The target was a bacterial DUF2442 domain-containing protein.

Target sequence: MFLHVTEVRYLEGYRLEVSFNDGSIKELDLVNELHGEVFKPLKNIETFKQATVNEETNTIEWPNGADFAPEFLHEIGRDIRQPI

Starting nanobody, numbered sequentially along the chain: EVQLVESGGGLVQAGGSLRLFCAASGFTVSDYSMAWLRQAPGKRREWVAYILSNGITAYADSVRDRFTISRDNAKNTVSLQMNSLKPEDTAIYFCAAREGPYGSLSIREDRIDHWGQGTQVTVSS

Every structure and effect described here was predicted, and none rests on a binding measurement.

## Trial 1: A58D and R111Q

The binder's A58 lay against target F2 and E71, and its R111 hydrogen-bonded to the backbone of target G65. With A58D and R111Q, the nanobody ranked worse and could not be placed reliably, so the starting sequence remained the working design. An aspartate beside the acidic target E71 may have been repelled.

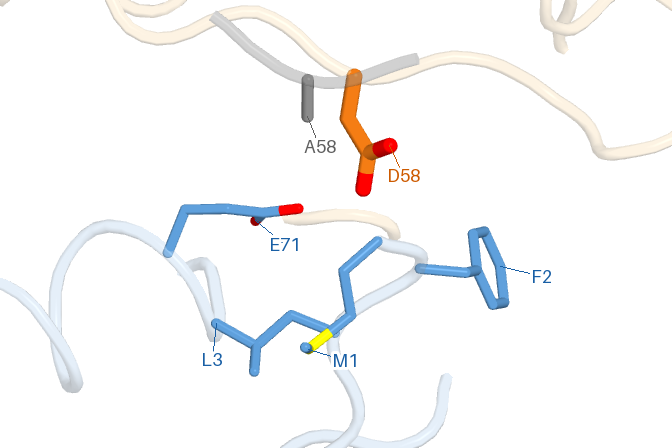
A58D near target F2 and E71, with the old side chain gray, the new one orange and target residues blue. Throughout, dashed lines are the polar contacts of just the one model drawn; the description keeps to bonds found in a majority of the models.

## Trial 2: G103M, S106P and I107G

In CDR3, G103 grazed target D67, F68 and A69, S106 brushed target F2, and I107 rested on target T57 and N58. Together, G103M, S106P and I107G were predicted to boost binding greatly, and all entered the working design.

M103 now packed against target F39 and P106 against target F2, while G107 made little contact and binder Y102 left target F68. Covering two aromatic rings with nonpolar side chains probably helped, although no change was tested alone.

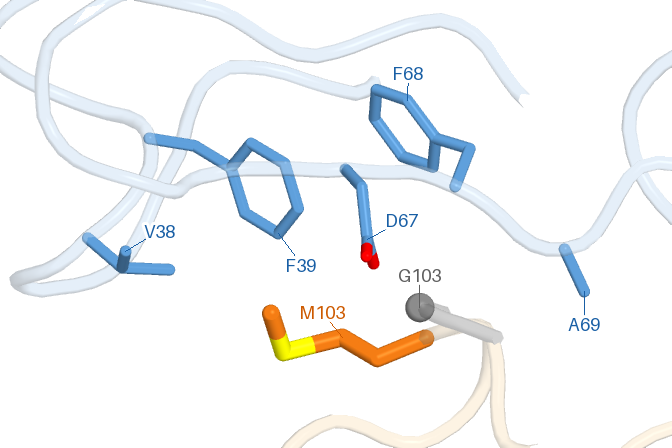
G103M beside target V38, F39 and D67.

## Trial 3: Y102G, S104A and R108S

Binder Y102 leaned on target F72, the S104 backbone bonded to target D67, and R108 touched target T57. The combination of Y102G, S104A and R108S came out far behind in the prediction.

G102 kept a backbone hydrogen bond with target A69, and A104 and S108 met target T59 and T57, respectively. Removing the tyrosine ring from target F72 was a plausible cost.

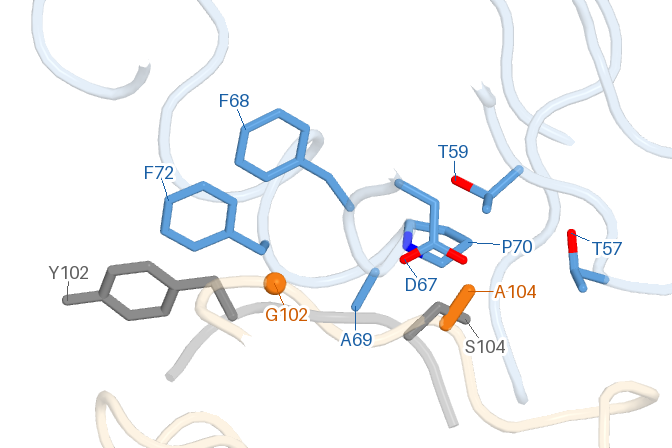
S104A and Y102G near target T59, A69 and F72.

## Trial 4: Y50N and L105F

Y50N replaced a CDR2 tyrosine that contacted target F2, A69 and E71, while L105F altered a CDR3 residue with no lasting target contact. The pair ranked far better and was carried into the working design.

N50 preserved the tyrosine's hydrogen bond to target E71, and F105 still lacked a steady partner. Binder L52 reached target E71 and binder D61 bonded to the backbone of target F2, while binder residues 58 to 60 gave up contacts with target M1 and F2. The smaller residue at 50 may have let CDR2 settle differently, though an indirect effect of F105 was also possible.

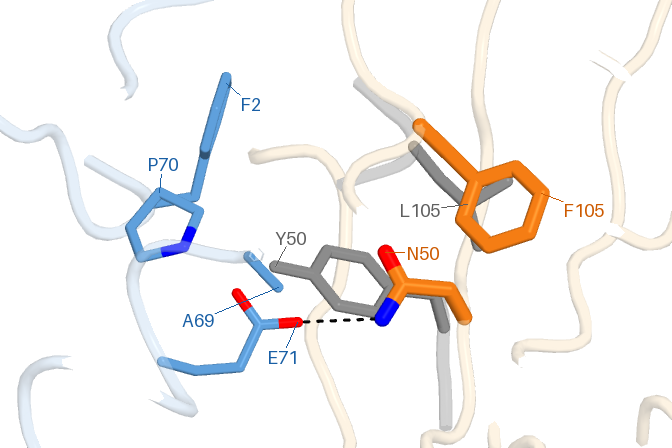
Y50N and L105F with target F2, A69 and E71.

## Trial 5: Y102R and M103K

Y102R and M103K put positive charges where the binder had covered target F72 and F39. They were predicted to impair binding severely. No dependable model of the complex emerged, but charged groups may have been poor replacements against these nonpolar rings.

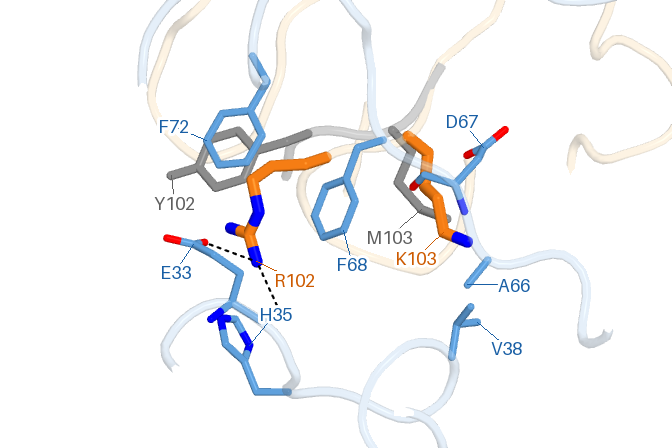
Y102R and M103K near target V38, D67 and F72.

## Trial 6: L52D and M103Y

Binder L52 sat among target A69, E71 and F72, and M103 on target F39. The variant carrying L52D and M103Y ranked far worse. Its placement was uncertain; the aspartate probably sacrificed nonpolar packing and brought like charge toward target E71.

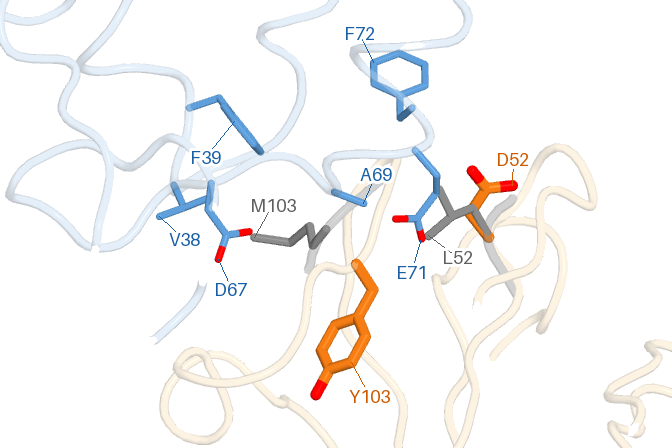
M103Y and L52D, overlaid on the working design's pose, near target F39, E71 and F72.

## Trial 7: N50Y, P106S and G107I

N50Y, P106S and G107I restored three starting residues, where N50 had bonded to target E71, P106 had covered target F2 and G107 had skimmed target E56 and T57. The reversal fell far behind in the prediction, with no trustworthy pose. Binder M103 and F105 apparently could not sustain the earlier gains by themselves.

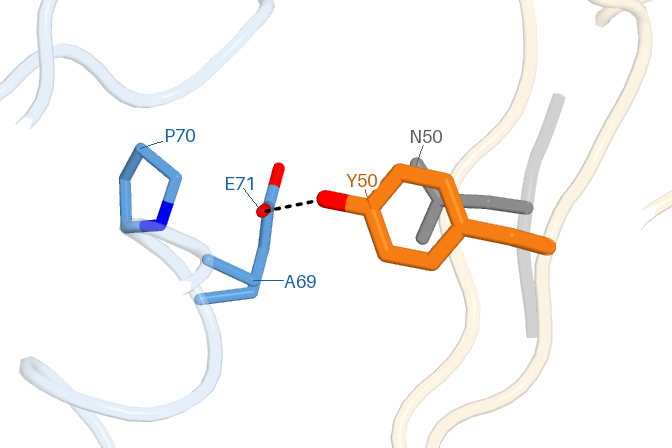
N50Y beside target A69, P70 and E71.

## Trial 8: N50I, R98H and R108K

Binder N50 hydrogen-bonded to target E71, while R98 and R108 formed salt bridges with target D67 and E61, respectively. N50I, R98H and R108K together were expected to hurt considerably.

I50 packed against target F2 and E71 without the hydrogen bond, neither H98 nor K108 held a steady contact, and binder M103 left target F39. Losing polar partners for several carboxylates at once likely contributed.

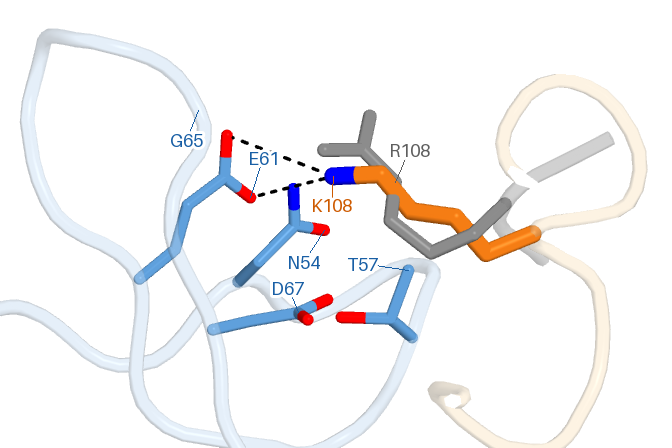
R108K near target T57, E61 and D67.

## Trial 9: I56R, R98L and R108K

I56R replaced a residue lying along target E71 and E75, while R98L and R108K altered the partners of target D67 and E61. This set ranked far worse and yielded no convincing complex. Leucine cannot form a salt bridge, which may explain part of the loss.

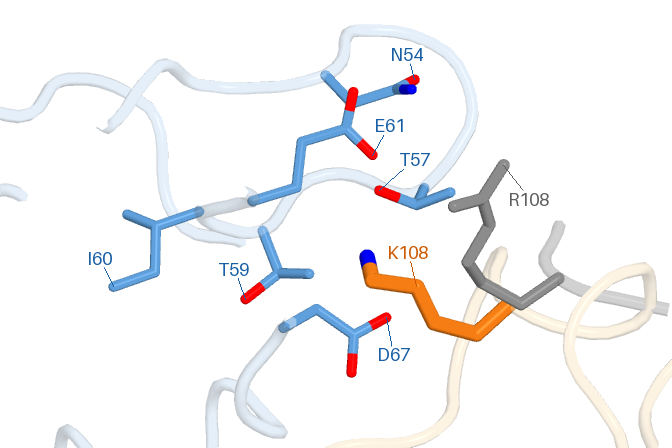
R108K, superimposed on the working design's pose, with target T57, E61 and D67.

## Trial 10: Y102R and R108N

Binder Y102 contacted target A69 and F72, and R108 contacted target T57 and E61. Y102R with R108N was predicted to diminish binding sharply.

R102 moved to target V38 and F39, abandoning both former contacts, and N108 kept only target T57. The new packing apparently did not repay the lost ring contact, backbone bond and salt bridge.

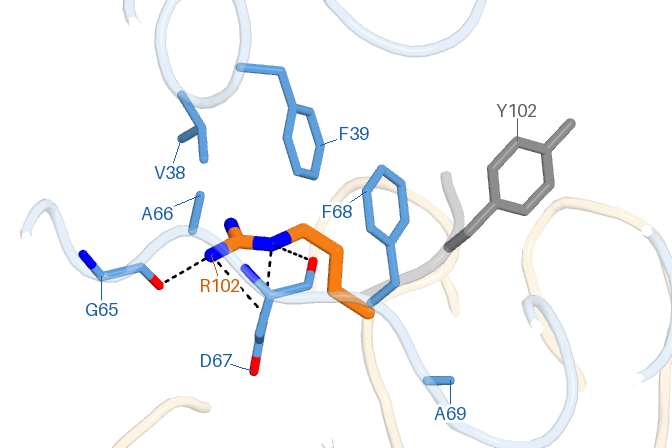
Y102R near target V38, F39 and A69.

## Trial 11: I56Y, R98K and M103R

I56Y, R98K and M103R changed the binder residues facing, in turn, target E71 and E75, target D67 and target F39. The result ranked worse.

Y56 retained only target E75, and K98 preserved the salt bridge. R103 stayed on target F39 while adding a bridge to target D67 and hydrogen bonds to the target backbone. These gains may have been outweighed by poorer CDR2 packing, since binder L52 also lost target F72.

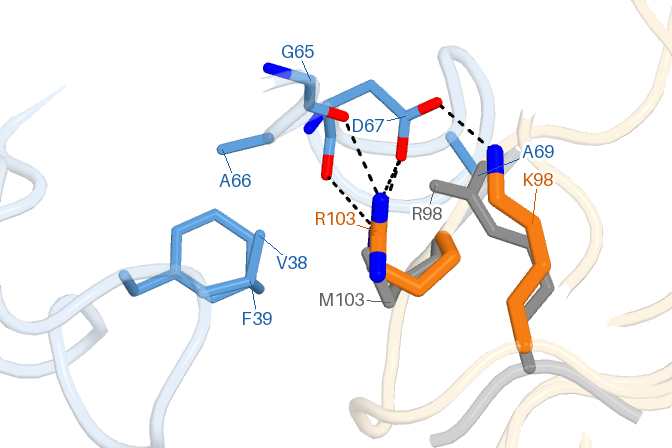
M103R and R98K with target F39, G65 and D67.

## Trial 12: L52G and P106H

L52G removed the side chain touching target A69, E71 and F72, and P106H replaced the proline on target F2. The prediction put this variant far behind.

The binder shifted, and although H106 touched target F2 and P70 and hydrogen-bonded to target E71, G52 had no stable contact and binder D61 released target M1 and F2. The leucine and the rigid proline may both have helped seat the nanobody.

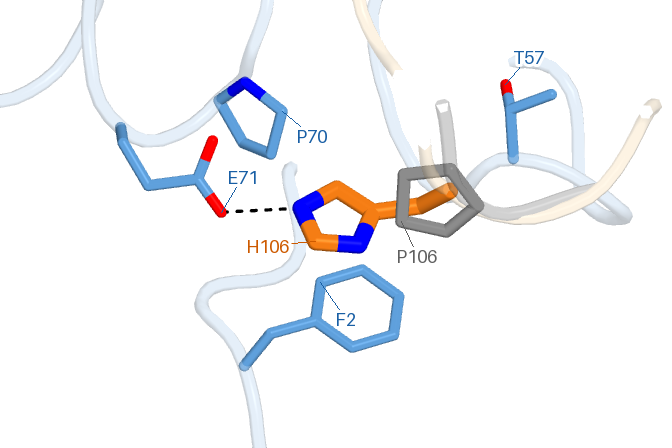
P106H beside target F2, P70 and E71.

## Trial 13: R98Y, M103Y and R111N

Binder R98 paired with target D67, M103 met target F39, and R111 lightly touched target N64 and G65. R98Y, M103Y and R111N were expected to hurt badly. The binding geometry was unresolved, but removing two positive charges from a loop facing an acidic surface was a possible cause.

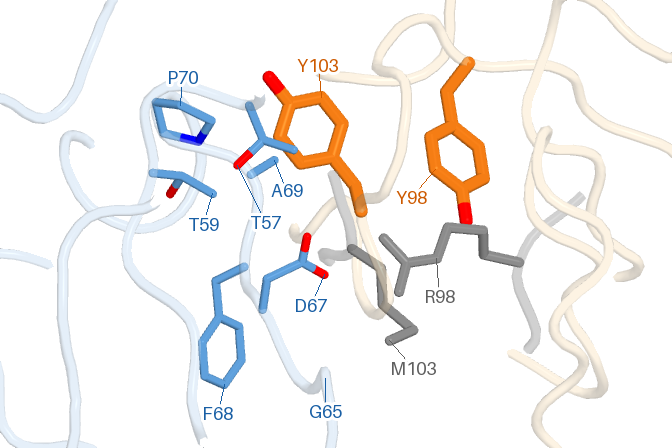
M103Y and R98Y near target G65, D67 and F68.

## Trial 14: I56K and S104Y

I56K placed a charge where isoleucine had lain along target E71 and E75, and S104Y enlarged a residue whose backbone bonded to target D67. The pair ranked far worse, without a reliable pose. The tyrosine may have crowded a closely fitting stretch of CDR3.

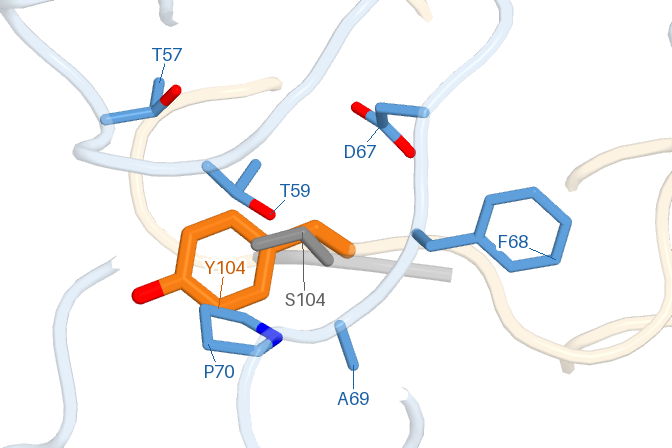
S104Y near target T57, T59 and D67.

## Trial 15: L52Q, Y102V and R108Y

Binder L52 and Y102 both contacted target A69 and F72, while R108 bridged to target E61. L52Q, Y102V and R108Y were predicted to impair binding greatly. No credible arrangement was found, perhaps because both side chains covering target F72 changed at once.

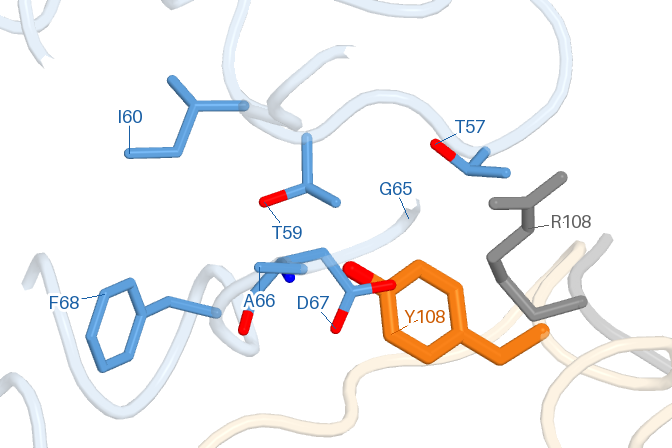
R108Y, laid over the working design's pose, near target T57, T59 and D67.

## Trial 16: I56Y and A58K

Binder I56 and A58 both touched target E71, with I56 also reaching target E75. With I56Y and A58K, the design came out behind in the prediction.

Y56 kept only target E71, while K58 formed a salt bridge to it and touched target F2. Binder N50 and L52 both lost their hold on that glutamate, suggesting that the larger side chains displaced useful contacts.

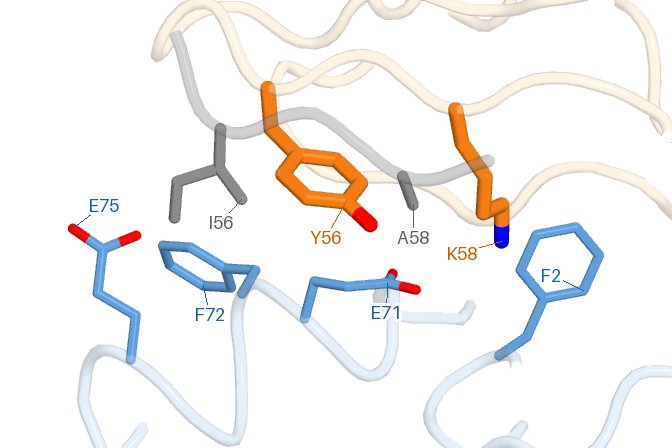
I56Y and A58K with target F2, E71 and E75.

## Trial 17: I56S, M103F and R108N

I56S, M103F and R108N altered the binder's contacts with target E71 and E75, target F39, and target T57 and E61, respectively. The variant ranked far worse. It had no well-defined pose, so contacts could not explain the decline.

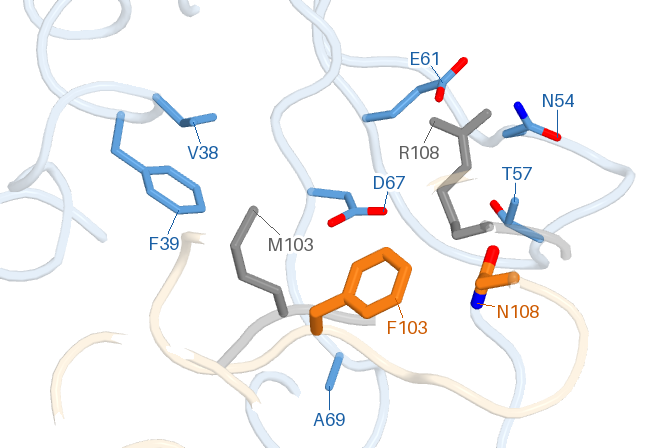
R108N and M103F near target F39, T57 and E61.

## Trial 18: I56S and Y102R

I56S shortened the side chain along target E71 and E75, and Y102R replaced the ring on target F72. Together they were predicted to diminish binding substantially.

S56 hydrogen-bonded to target E75, while R102 kept target A69 and F72, added target F68 and bridged to target E33. The contacts offered no clear explanation, though new polar bonds may not have repaid the cost of shedding water.

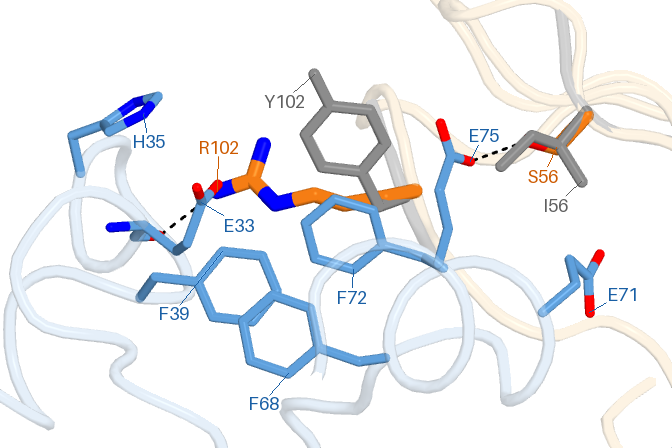
Y102R and I56S with target E33, F72 and E75.

## Trial 19: Y59N and R108S

Binder Y59 only grazed target F2, whereas R108 lay on target T57 and bridged to target E61. Y59N with R108S ranked about level with the working design and was not adopted.

Both new residues made only glancing contact, but binder R111 formed salt bridges with target E61 and D67. R108 therefore seemed dispensable when another arginine could take over.

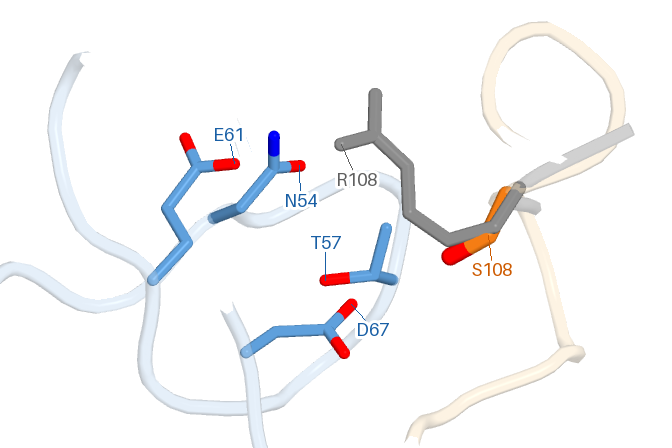
R108S near target T57, E61 and D67.

## The resulting design

The best design overall came from trial 4 and carried Y50N, G103M, L105F, S106P and I107G. It ranked far better than the start, and its interface was predicted with confidence.

Final sequence: EVQLVESGGGLVQAGGSLRLFCAASGFTVSDYSMAWLRQAPGKRREWVANILSNGITAYADSVRDRFTISRDNAKNTVSLQMNSLKPEDTAIYFCAAREGPYMSFPGREDRIDHWGQGTQVTVSS

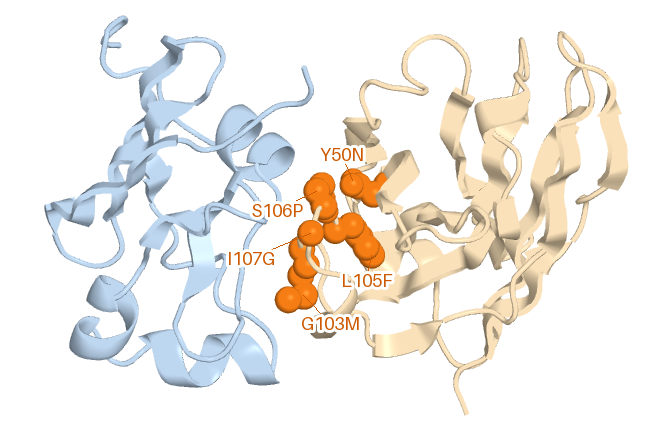
The final complex, with the target pale blue, the binder pale orange and side chains differing from the start as orange spheres.

## What the predictions favored

The predictions favored uncharged packing against the target's phenylalanines: binder M103 on F39, W47 and P106 on F2, and L52 and Y102 on F72. Around target E71 they favored a compact set of binder residues, with N50 donating a hydrogen bond and L52, I56 and A58 supplying aliphatic contact. Target D67 and E61 were best met by positive charge, from binder R98 and either R108 or R111. Hydrogen bonds involving backbone atoms completed the fit, linking binder D61, Y102 and S104 to target F2, A69 and D67, respectively.

Variants ranked lower when they put charge at binder positions 52, 56, 58, 102 or 103, placed aromatic rings at 103 or 104, or replaced R98. Because changes always came in groups, these preferences remained inferences. Even on this acidic surface, the predictions favored keeping the existing packing over trading it for extra salt bridges.